# Side-chain changes in a nanobody against a PTS EIIB protein

The target is the PTS system N,N'-diacetylchitobiose-specific EIIB component.

Target sequence: MKKILLCCSAGMSTSMLVKKMQQAAESKGIECKIDALSVNAFEEAIQEYDVCLLGPQVRFQLEELRKTADEYGKNIAAISPQAYGMMKGDEVLQQALDLIN

Starting nanobody, numbered sequentially along its chain: QVQLVESGGGLVQPGGSLRLSCAASGRNSRLYSFLIHAWFRQAPGQGLEAVATIYEDGNETYYADSVKGRFTISRDNSKNTLYLQMNSLRAEDTAVYYCAANSFDDLGFDYWGQGTLVTVSS

In silico complex, binder last:
Amino acid sequence: MKKILLCCSAGMSTSMLVKKMQQAAESKGIECKIDALSVNAFEEAIQEYDVCLLGPQVRFQLEELRKTADEYGKNIAAISPQAYGMMKGDEVLQQALDLIN
Amino acid sequence: QVQLVESGGGLVQPGGSLRLSCAASGRNSRLYSFLIHAWFRQAPGQGLEAVATIYEDGNETYYADSVKGRFTISRDNSKNTLYLQMNSLRAEDTAVYYCAANSFDDLGFDYWGQGTLVTVSS
């Protein structure tokens, strides 16, 4: 089972984007866990996830958080601005899956 | 509390133009207080579709493929108003159009207007 972390300012797993990603995963038969957490929880949480994507609210912290992610061998990127702004859950899900490994 | 109110909808012939407005009011309603503003639409019997978005940072804009080249999202911070210029309208653009805003706290859109109806018909 693949585990995807999204980071933003407040971290609400019931958010619109998380729901759309979950719907896309179900539609494609992909078994995954998708959680949104505050970026302040990143360092404690990243060990438990396979990949992290940053919401635009916190993308300015990408290079700092990458240092921590690299310590655990985890990839991190900012969510595509187009996919995020248009709430394309399938595209954001695919972006995350492409970064696992 | 932020309130979003759309206006400018109506009946227009194919090939025509309309400009939708979304006025924001209330505490902390300034447009620059939100990361993203967007227009969504819902046609009869259809799900909600994102039409256009504009980011506060850098004025990045994005559009649904079905409206690229015809619609333009913009905003005027001095009037606290978001706009959607709709040109070359087609029957399939008939929908209720909603403006929406994303705060810095969430991975989605937290604030929504009540909608304005656009009908494109001969």

All structures and binding effects described here are computed predictions, not measurements.

## Candidate 1: Y55I/F109R

The starting nanobody is the first template. Its Tyr55, in CDR2, rests against target Pro56, Pro81 and Gly85 and hydrogen-bonds to the backbone of Pro81 and Gly85. Its Phe109, in CDR3, contacts target Met87. What happens when they become isoleucine and arginine?

Result: The candidate underperforms in silico and is set aside. The model cannot place it reliably on the target. Losing either aromatic ring could be responsible, and this pairing does not separate them.

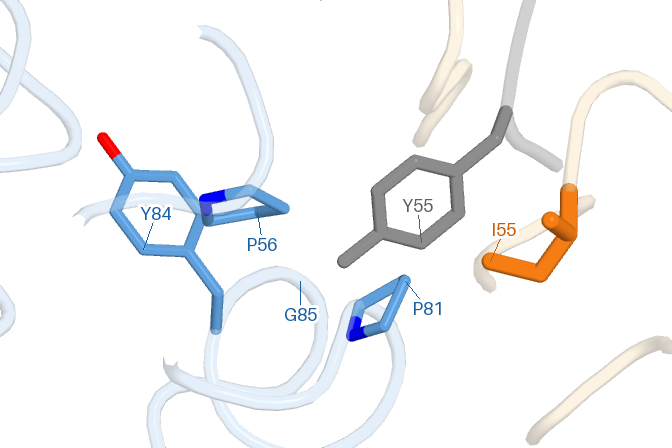
Y55I, with the old side chain in gray, the new one in orange, and target Pro56, Pro81, Tyr84 and Gly85 in blue. The close-ups each come from a single predicted structure, whose polar contacts are dashed; the description keeps to bonds found in a majority of the models.

## Candidate 2: I36L

Binder Ile36, in CDR1, lies against target Tyr84. Does it matter if its isomer leucine takes its place?

Result: The modelled interaction gets stronger, and I36L enters the template. Leu36 still meets target Tyr84, and binder Leu35 and Asn102 now do too, although a salt bridge from binder Glu60 to target Arg59 is lost. Moving the branch point away from the backbone may let the neighbors settle more closely around the ring.

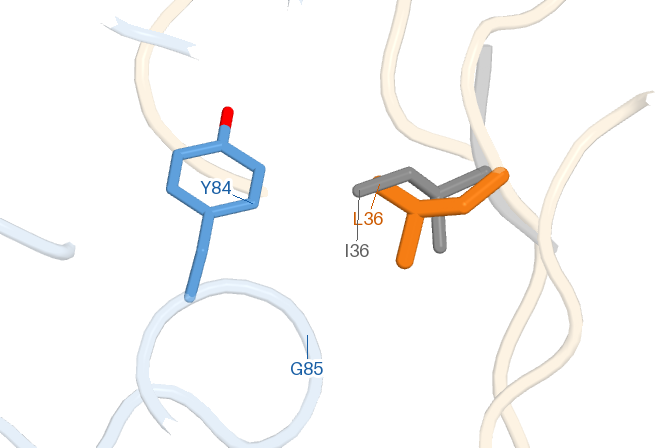
I36L beside target Tyr84 and Gly85.

## Candidate 3: L107F

In CDR3, Leu107 sits among target Leu6, Cys8, Leu17 and Tyr84 and shares a backbone hydrogen bond with Leu17. How does phenylalanine fare in this hydrophobic pocket?

Result: It is inferior by the score, so leucine stays. The ring keeps those interactions and also reaches target Cys7, Ala36, Gly55 and Ile79. The added contacts may reflect crowding more than a good fit.

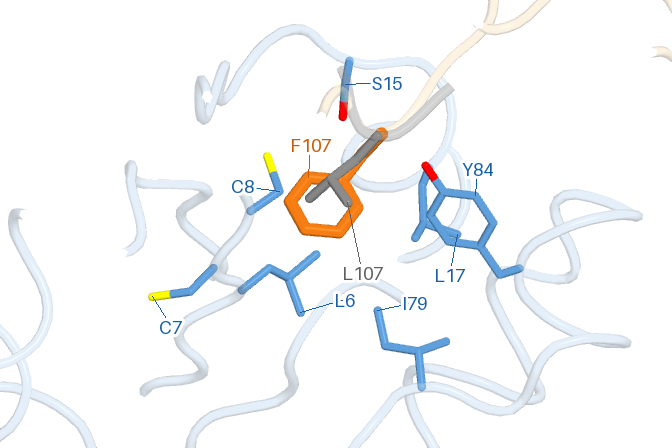
L107F among target Leu6, Cys7, Cys8, Leu17, Ile79 and Tyr84.

## Candidate 4: N59G/F104Y

Asn59 in CDR2 has no lasting contact with the target. Phe104 in CDR3 leans on target Gln57 and hydrogen-bonds through its backbone to target Ser9. What do glycine at 59 and tyrosine at 104 do together?

Result: The candidate outperforms the template in silico, and both changes are carried forward. Tyr104 repeats the contacts of phenylalanine and Gly59 gains none, so the contacts do not explain the gain. Neither change can be credited alone.

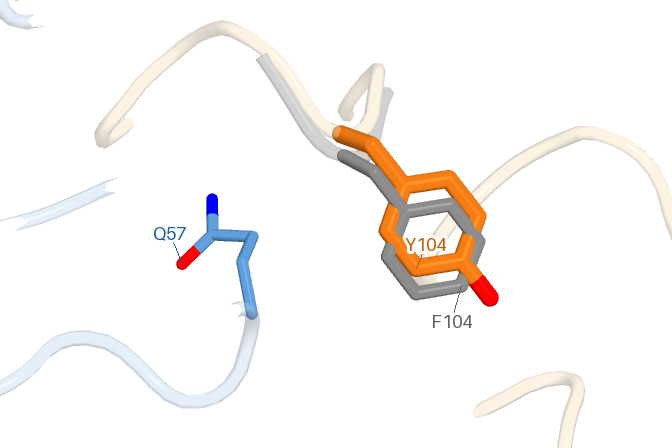
F104Y next to target Gln57.

## Candidate 5: Y55I

Binder Tyr55 still lies against target Pro56, Pro81 and Gly85, hydrogen-bonded to the backbone of Pro81 and Gly85. What is the effect of isoleucine as the only change?

Result: The modelled interaction gets much weaker, and the template stands. Ile55 only grazes target Pro81, Tyr84 and Gly85. Binder Thr53 gains a hydrogen bond to target Gly85 but leaves Met86, and binder Gly108 loses its bond to target Tyr84. Isoleucine probably lacks both the reach and the hydroxyl that this exposed backbone calls for.

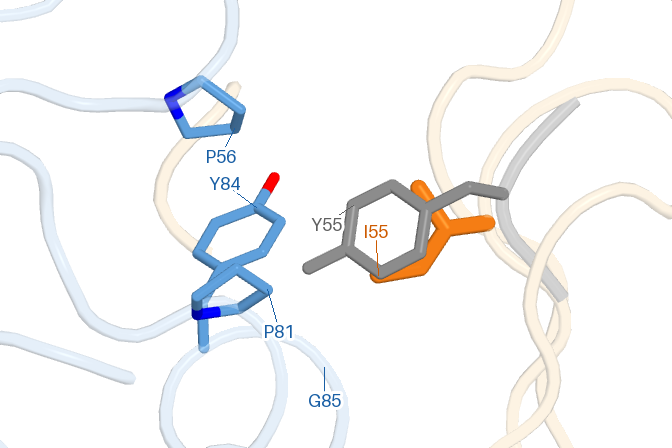
Y55I with target Pro56, Pro81, Tyr84 and Gly85.

## Candidate 6: L107V

Binder Leu107 contacts target Leu6, Cys8, Leu17 and Tyr84, with a backbone bond to Leu17. What follows from valine, one carbon smaller?

Result: This candidate is less likely to bind, by the model, and is dropped. Val107 retains target Cys8 and Leu17 but loses Leu6, Tyr84 and the hydrogen bond. With phenylalanine also disfavored, the pocket seems matched to leucine's size and shape.

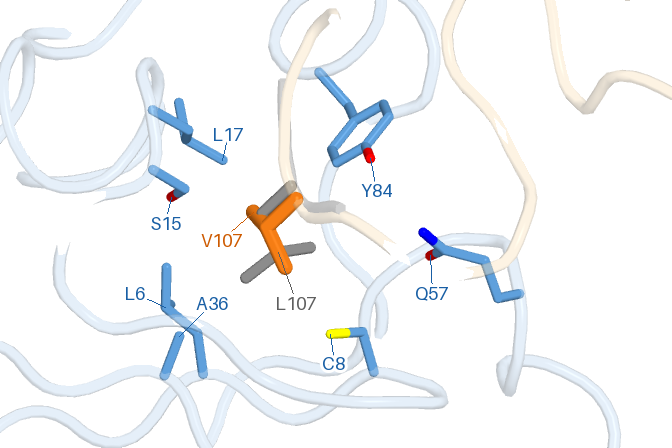
L107V amid target Leu6, Cys8, Leu17, Ala36 and Tyr84.

## Candidate 7: D105G

Asp105 in CDR3 only brushes target Cys8, Ser9, Ala10 and Gly11. What if glycine removes its side chain?

Result: The change is predicted to be harmless but brings no gain, so the template keeps aspartate. Gly105 skims target Ser9, Ala10 and Met12. The carboxylate apparently contributes little here.

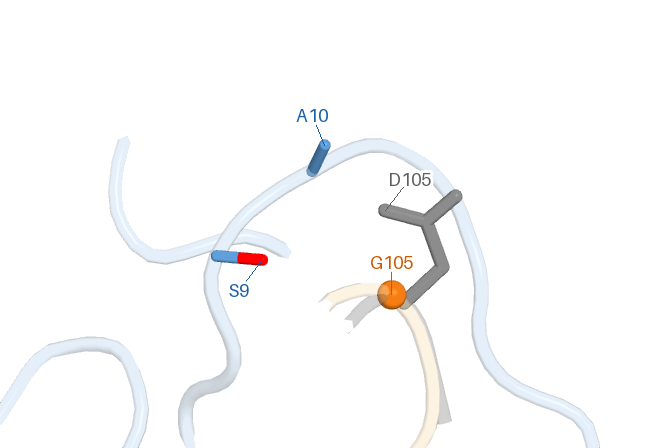
D105G near target Ser9 and Ala10.

## Candidate 8: G108F

The backbone of Gly108, in CDR3, hydrogen-bonds to target Tyr84. How does the interface respond to phenylalanine here?

Result: The candidate is far inferior by the score, and glycine remains. Phe108 meets target Met12 and Ser15 but gives up the hydrogen bond. Binder Leu35 and Asn102 also come off target Tyr84, and binder Phe40 comes off target Met16. The ring likely wedges apart surfaces that glycine allows to meet.

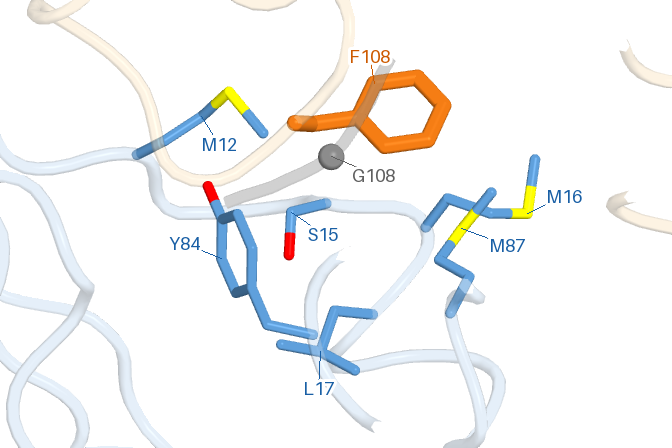
G108F with target Met12, Ser15, Met16 and Tyr84.

## Candidate 9: N102V

Asn102 in CDR3 both touches target Tyr84 and hydrogen-bonds to it. What does nonpolar valine do in its place?

Result: N102V is predicted to be harmful and is not kept. Val102 makes only glancing contact with target Gln57 and Tyr84, and the backbone bonds from binder Leu107 and Gly108 to target Leu17 and Tyr84 disappear. The asparagine amide may help hold the whole loop in position.

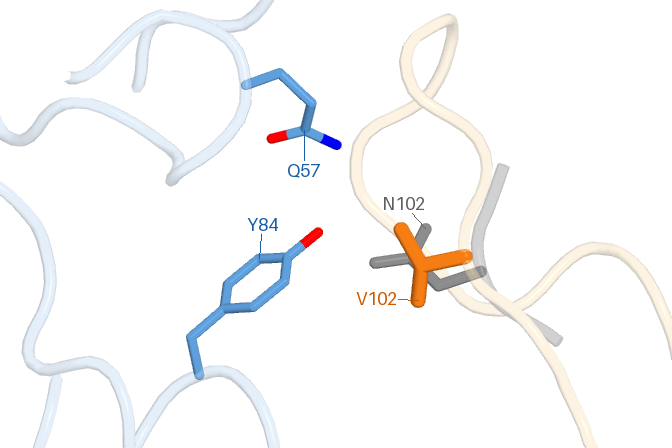
N102V beside target Gln57 and Tyr84.

## Candidate 10: Y55G

Binder Tyr55 covers target Pro56, Pro81 and Gly85 and bonds to the backbone of Pro81 and Gly85. What comes of reducing it to glycine?

Result: By the model, the nanobody is far less likely to bind, so tyrosine stays. No dependable binding arrangement emerges. Together with Y55I, this suggests that the ring and its hydroxyl anchor CDR2 on the target.

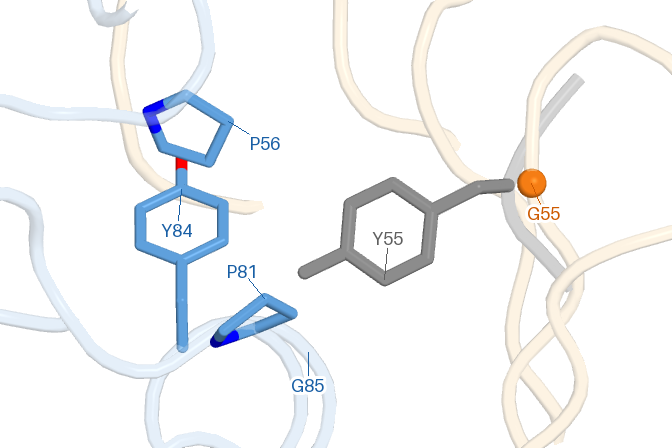
Y55G, laid onto the template's pose, with target Pro56, Pro81, Tyr84 and Gly85.

## Candidate 11: L35Y

Leu35 in CDR1 nestles against target Pro56, Gln57 and Tyr84. How does tyrosine compare?

Result: It underperforms in silico, leaving the template unchanged. Tyr35 touches the same residues, and binder Asp105 gains a backbone bond to target Ala10. However, binder Asn102 no longer rests on target Tyr84, nor binder Tyr104 on target Gln57. The larger ring may displace neighbors that share this surface.

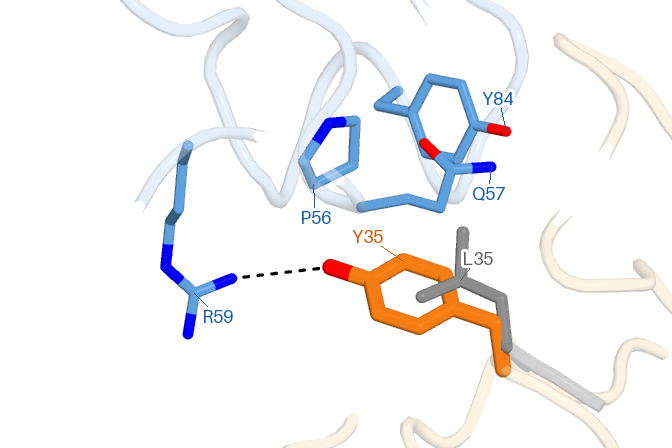
L35Y against target Pro56, Gln57, Arg59 and Tyr84.

## Candidate 12: D106A

Asp106 in CDR3 uses its backbone to hydrogen-bond with target Gln57 and Tyr84. What happens when it becomes alanine?

Result: D106A is predicted to be helpful and joins the template. The backbone bonds persist, while binder Leu36 loses contact with target Tyr84. No new contact accounts for the gain. One possibility is that alanine avoids the cost of partly burying an unpaired charge near target Met12.

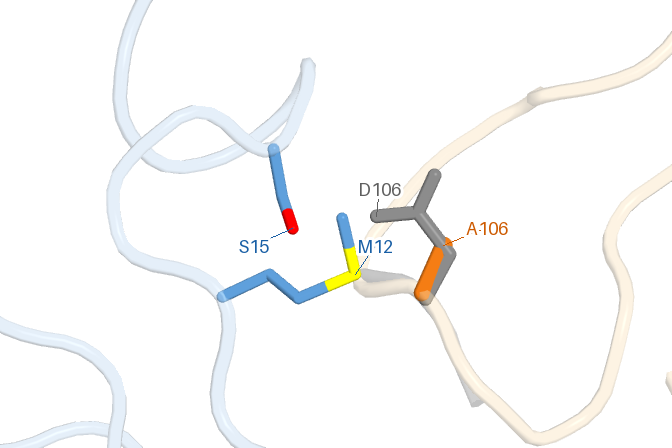
D106A near target Met12 and Ser15.

## Candidate 13: D105Q

In this template, binder Asp105 lightly touches target Cys8, Ala10 and Met12. Does the longer, neutral glutamine make a difference?

Result: The modelled interaction is about the same, and the change is not adopted. Gln105 merely brushes target Ala10 and Met12. Aspartate, glycine and glutamine perform alike, which suggests that this side chain has little part in the interface.

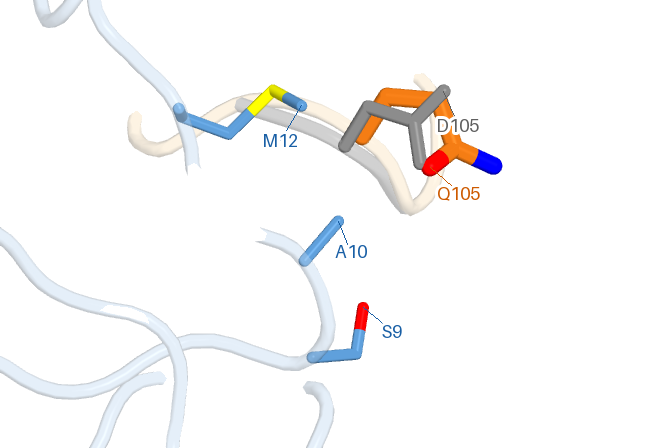
D105Q alongside target Ser9, Ala10 and Met12.

## Candidate 14: Y104K/G108T

Binder Tyr104 lies on target Gln57 and bonds through its backbone to Ser9, while binder Gly108 bonds to target Tyr84. What is the effect of lysine at 104 with threonine at 108?

Result: The pair underperforms by a wide margin in silico and is discarded. Those hydrogen bonds vanish, leaving Lys104 loosely against target Ser9 and Gln57, and Thr108 against target Ser15, Met16 and Tyr84. Binder Leu107 loses its bond to target Leu17, and binder Phe109 leaves target Met16, though binder Leu36 regains target Tyr84. Crowding at 108 would agree with G108F, but lysine may share the blame.

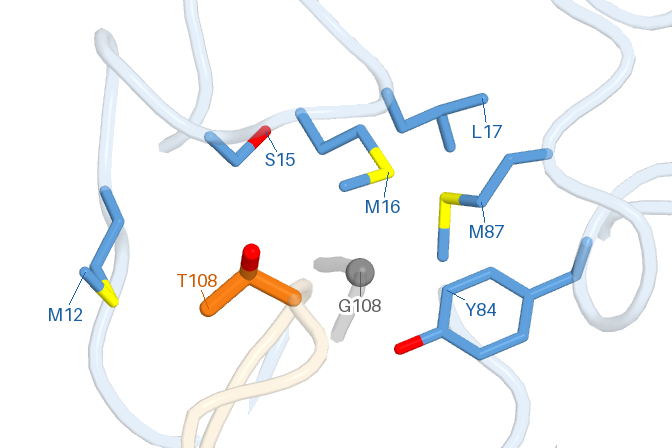
G108T with target Met12, Ser15, Met16, Leu17 and Tyr84.

## Candidate 15: L107F

Binder Leu107, now next to Ala106, contacts target Leu6, Cys8 and Tyr84 and bonds to the backbone of Leu17. How does phenylalanine behave in this setting?

Result: The modelled interaction gets weaker, and leucine is retained. Phe107 adds contacts with target Cys7, Leu17, Ala36, Gly55 and Ile79, and binder Leu36 returns to target Tyr84, but the backbone bond is lost. The ring still appears too bulky for the pocket.

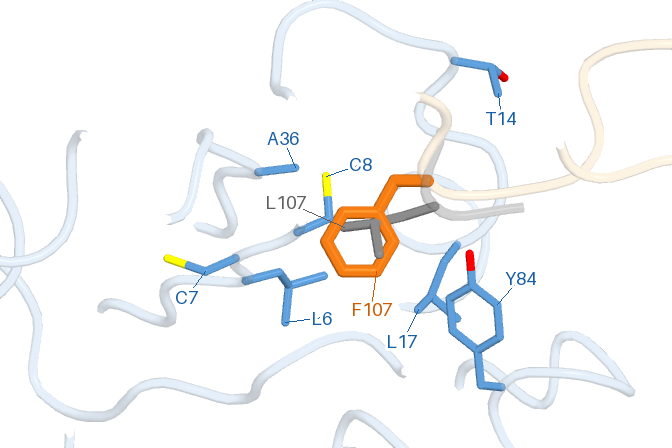
L107F surrounded by target Leu6, Cys7, Cys8, Leu17, Ala36 and Tyr84.

## Candidate 16: Y104L/F109K

Binder Tyr104 engages target Ser9 and Gln57, and binder Phe109 lies against target Met16 and Met87. What if they become leucine and lysine, respectively?

Result: The combination is predicted to be very harmful and is rejected. The nanobody shifts on the target, with Leu104 just grazing target Gln57 and Lys109 finding no consistent partner. Binder Ala106 loses its backbone bonds and binder Thr53 leaves target Met86, while binder Leu36 regains target Tyr84. A charge probably suits the methionine surface poorly, although neither change is isolated here.

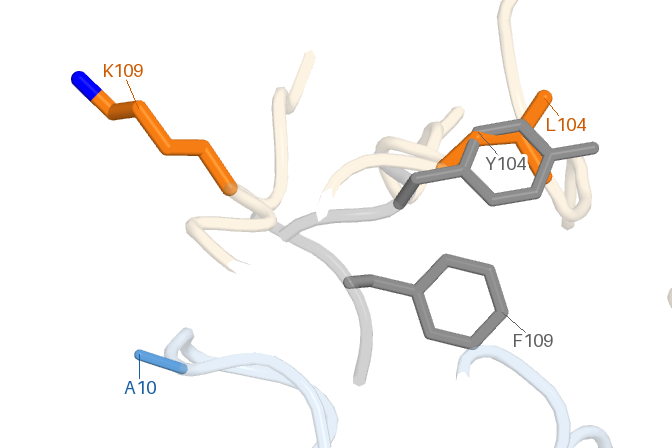
Y104L/F109K near target Ala10, with the template laid onto the candidate's pose.

## Candidate 17: A106G

Binder Ala106 hydrogen-bonds to target Gln57 and Tyr84 through its backbone. What does removing its methyl group do?

Result: Glycine is inferior by the score, so alanine stays. Gly106 keeps those bonds and binder Leu36 again touches target Tyr84, but binder Gly108 loses its bond to that tyrosine. Glycine may loosen the loop, whereas alanine could restrain it without the charge of aspartate.

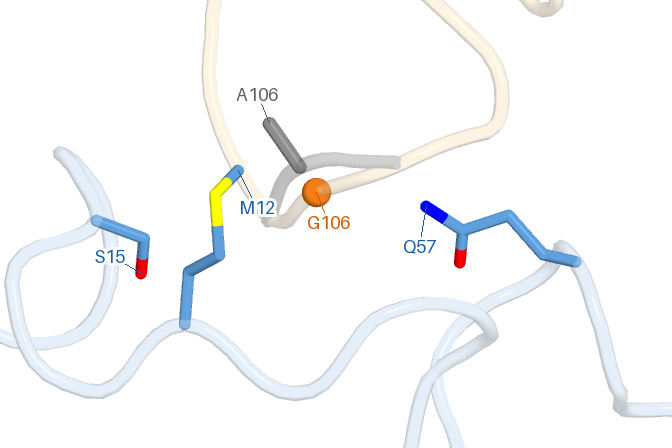
A106G beside target Met12, Ser15 and Gln57.

## Candidate 18: N28G/L107F

Asn28 in CDR1 has no stable partner on the target. Binder Leu107 meets target Leu6, Cys8 and Tyr84 and bonds to the backbone of Leu17. How do glycine at 28 and phenylalanine at 107 fare together?

Result: The model finds the candidate less likely to bind, and neither change is kept. Phe107 keeps leucine's interactions, reaches target Cys7, Met12, Leu17, Ala36 and Gly55, and adds a backbone bond to Met16. Binder Leu36 also regains target Tyr84. The contacts do not explain the loss, but L107F is the likelier cause, having underperformed alone.

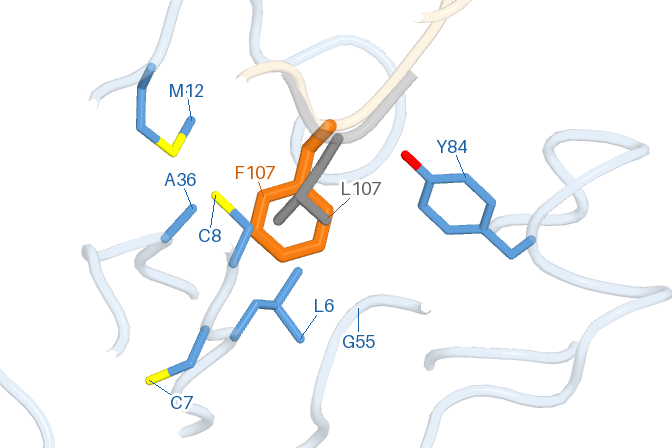
L107F among target Leu6, Cys7, Cys8, Met12, Ala36, Gly55 and Tyr84.

## Candidate 19: F109W

Binder Phe109 rests against target Met16 and Met87. What happens with the larger aromatic tryptophan?

Result: The modelled interaction gets far weaker, and phenylalanine stays. Trp109 still meets the methionines, but binder Leu35 leaves target Tyr84, and binder Leu107 and Gly108 lose their backbone bonds to target Leu17 and Tyr84. Making room for the indole probably pushes the adjoining loop out of place.

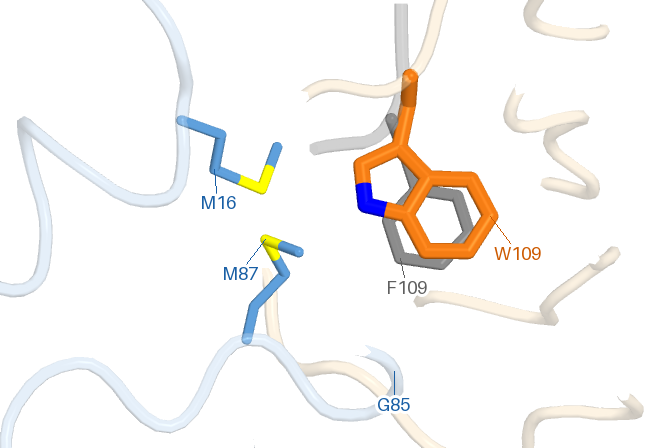
F109W with target Met16, Gly85 and Met87.

## The design with I36L/N59G/F104Y/D106A

The best design overall is candidate 12, which carries I36L/N59G/F104Y/D106A. It is far superior to the starting nanobody by the score, and its interface is predicted with confidence.

Final sequence: QVQLVESGGGLVQPGGSLRLSCAASGRNSRLYSFLLHAWFRQAPGQGLEAVATIYEDGGETYYADSVKGRFTISRDNSKNTLYLQMNSLRAEDTAVYYCAANSYDALGFDYWGQGTLVTVSS

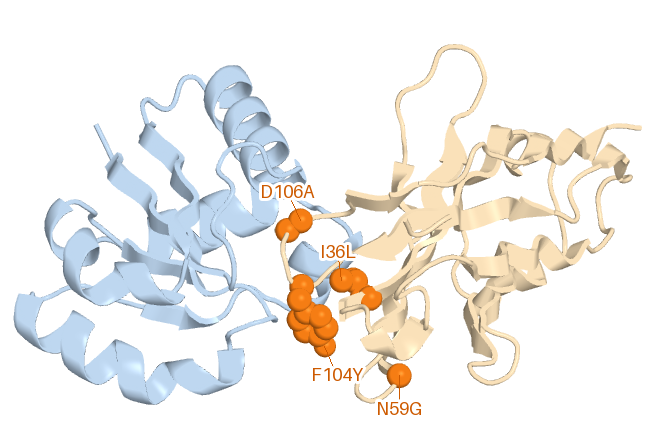
The whole final complex, with the target in pale blue, the binder in pale orange and the side chains that differ from the start as orange spheres.

## What this target wants from a binder

The predictions favor a closely fitted CDR3 that hydrogen-bonds through its backbone to target Ser9, Leu17, Gln57 and Tyr84. Within that loop, they favor leucine at 107 for the pocket by target Leu6 and Cys8, glycine at 108, small neutral alanine at 106, polar asparagine at 102 against target Tyr84, and phenylalanine at 109 against target Met16 and Met87. An aromatic residue appears suitable at binder position 104, though it was never changed alone. Position 105 is tolerant of the replacements tried.

Outside CDR3, the model favors binder Tyr55, with its ring and hydroxyl at target Pro81 and Gly85, and leucines at binder positions 35 and 36, the latter perhaps acting indirectly. Binder Ala50, Thr53 and Tyr62 cover target Met86, and framework Phe40 and Trp112 cover target Met16, but these positions were not varied.

The predictions argue against replacing binder Tyr55 with a smaller residue, adding bulk at 35, 108 or 109, resizing 107, or placing valine at 102 or glycine at 106. Positive charge at 104 or 109 is also suspect, on the evidence of paired changes only. Side chains that fit and preserve the surrounding interactions generally do better in the model than those that simply touch more of the target.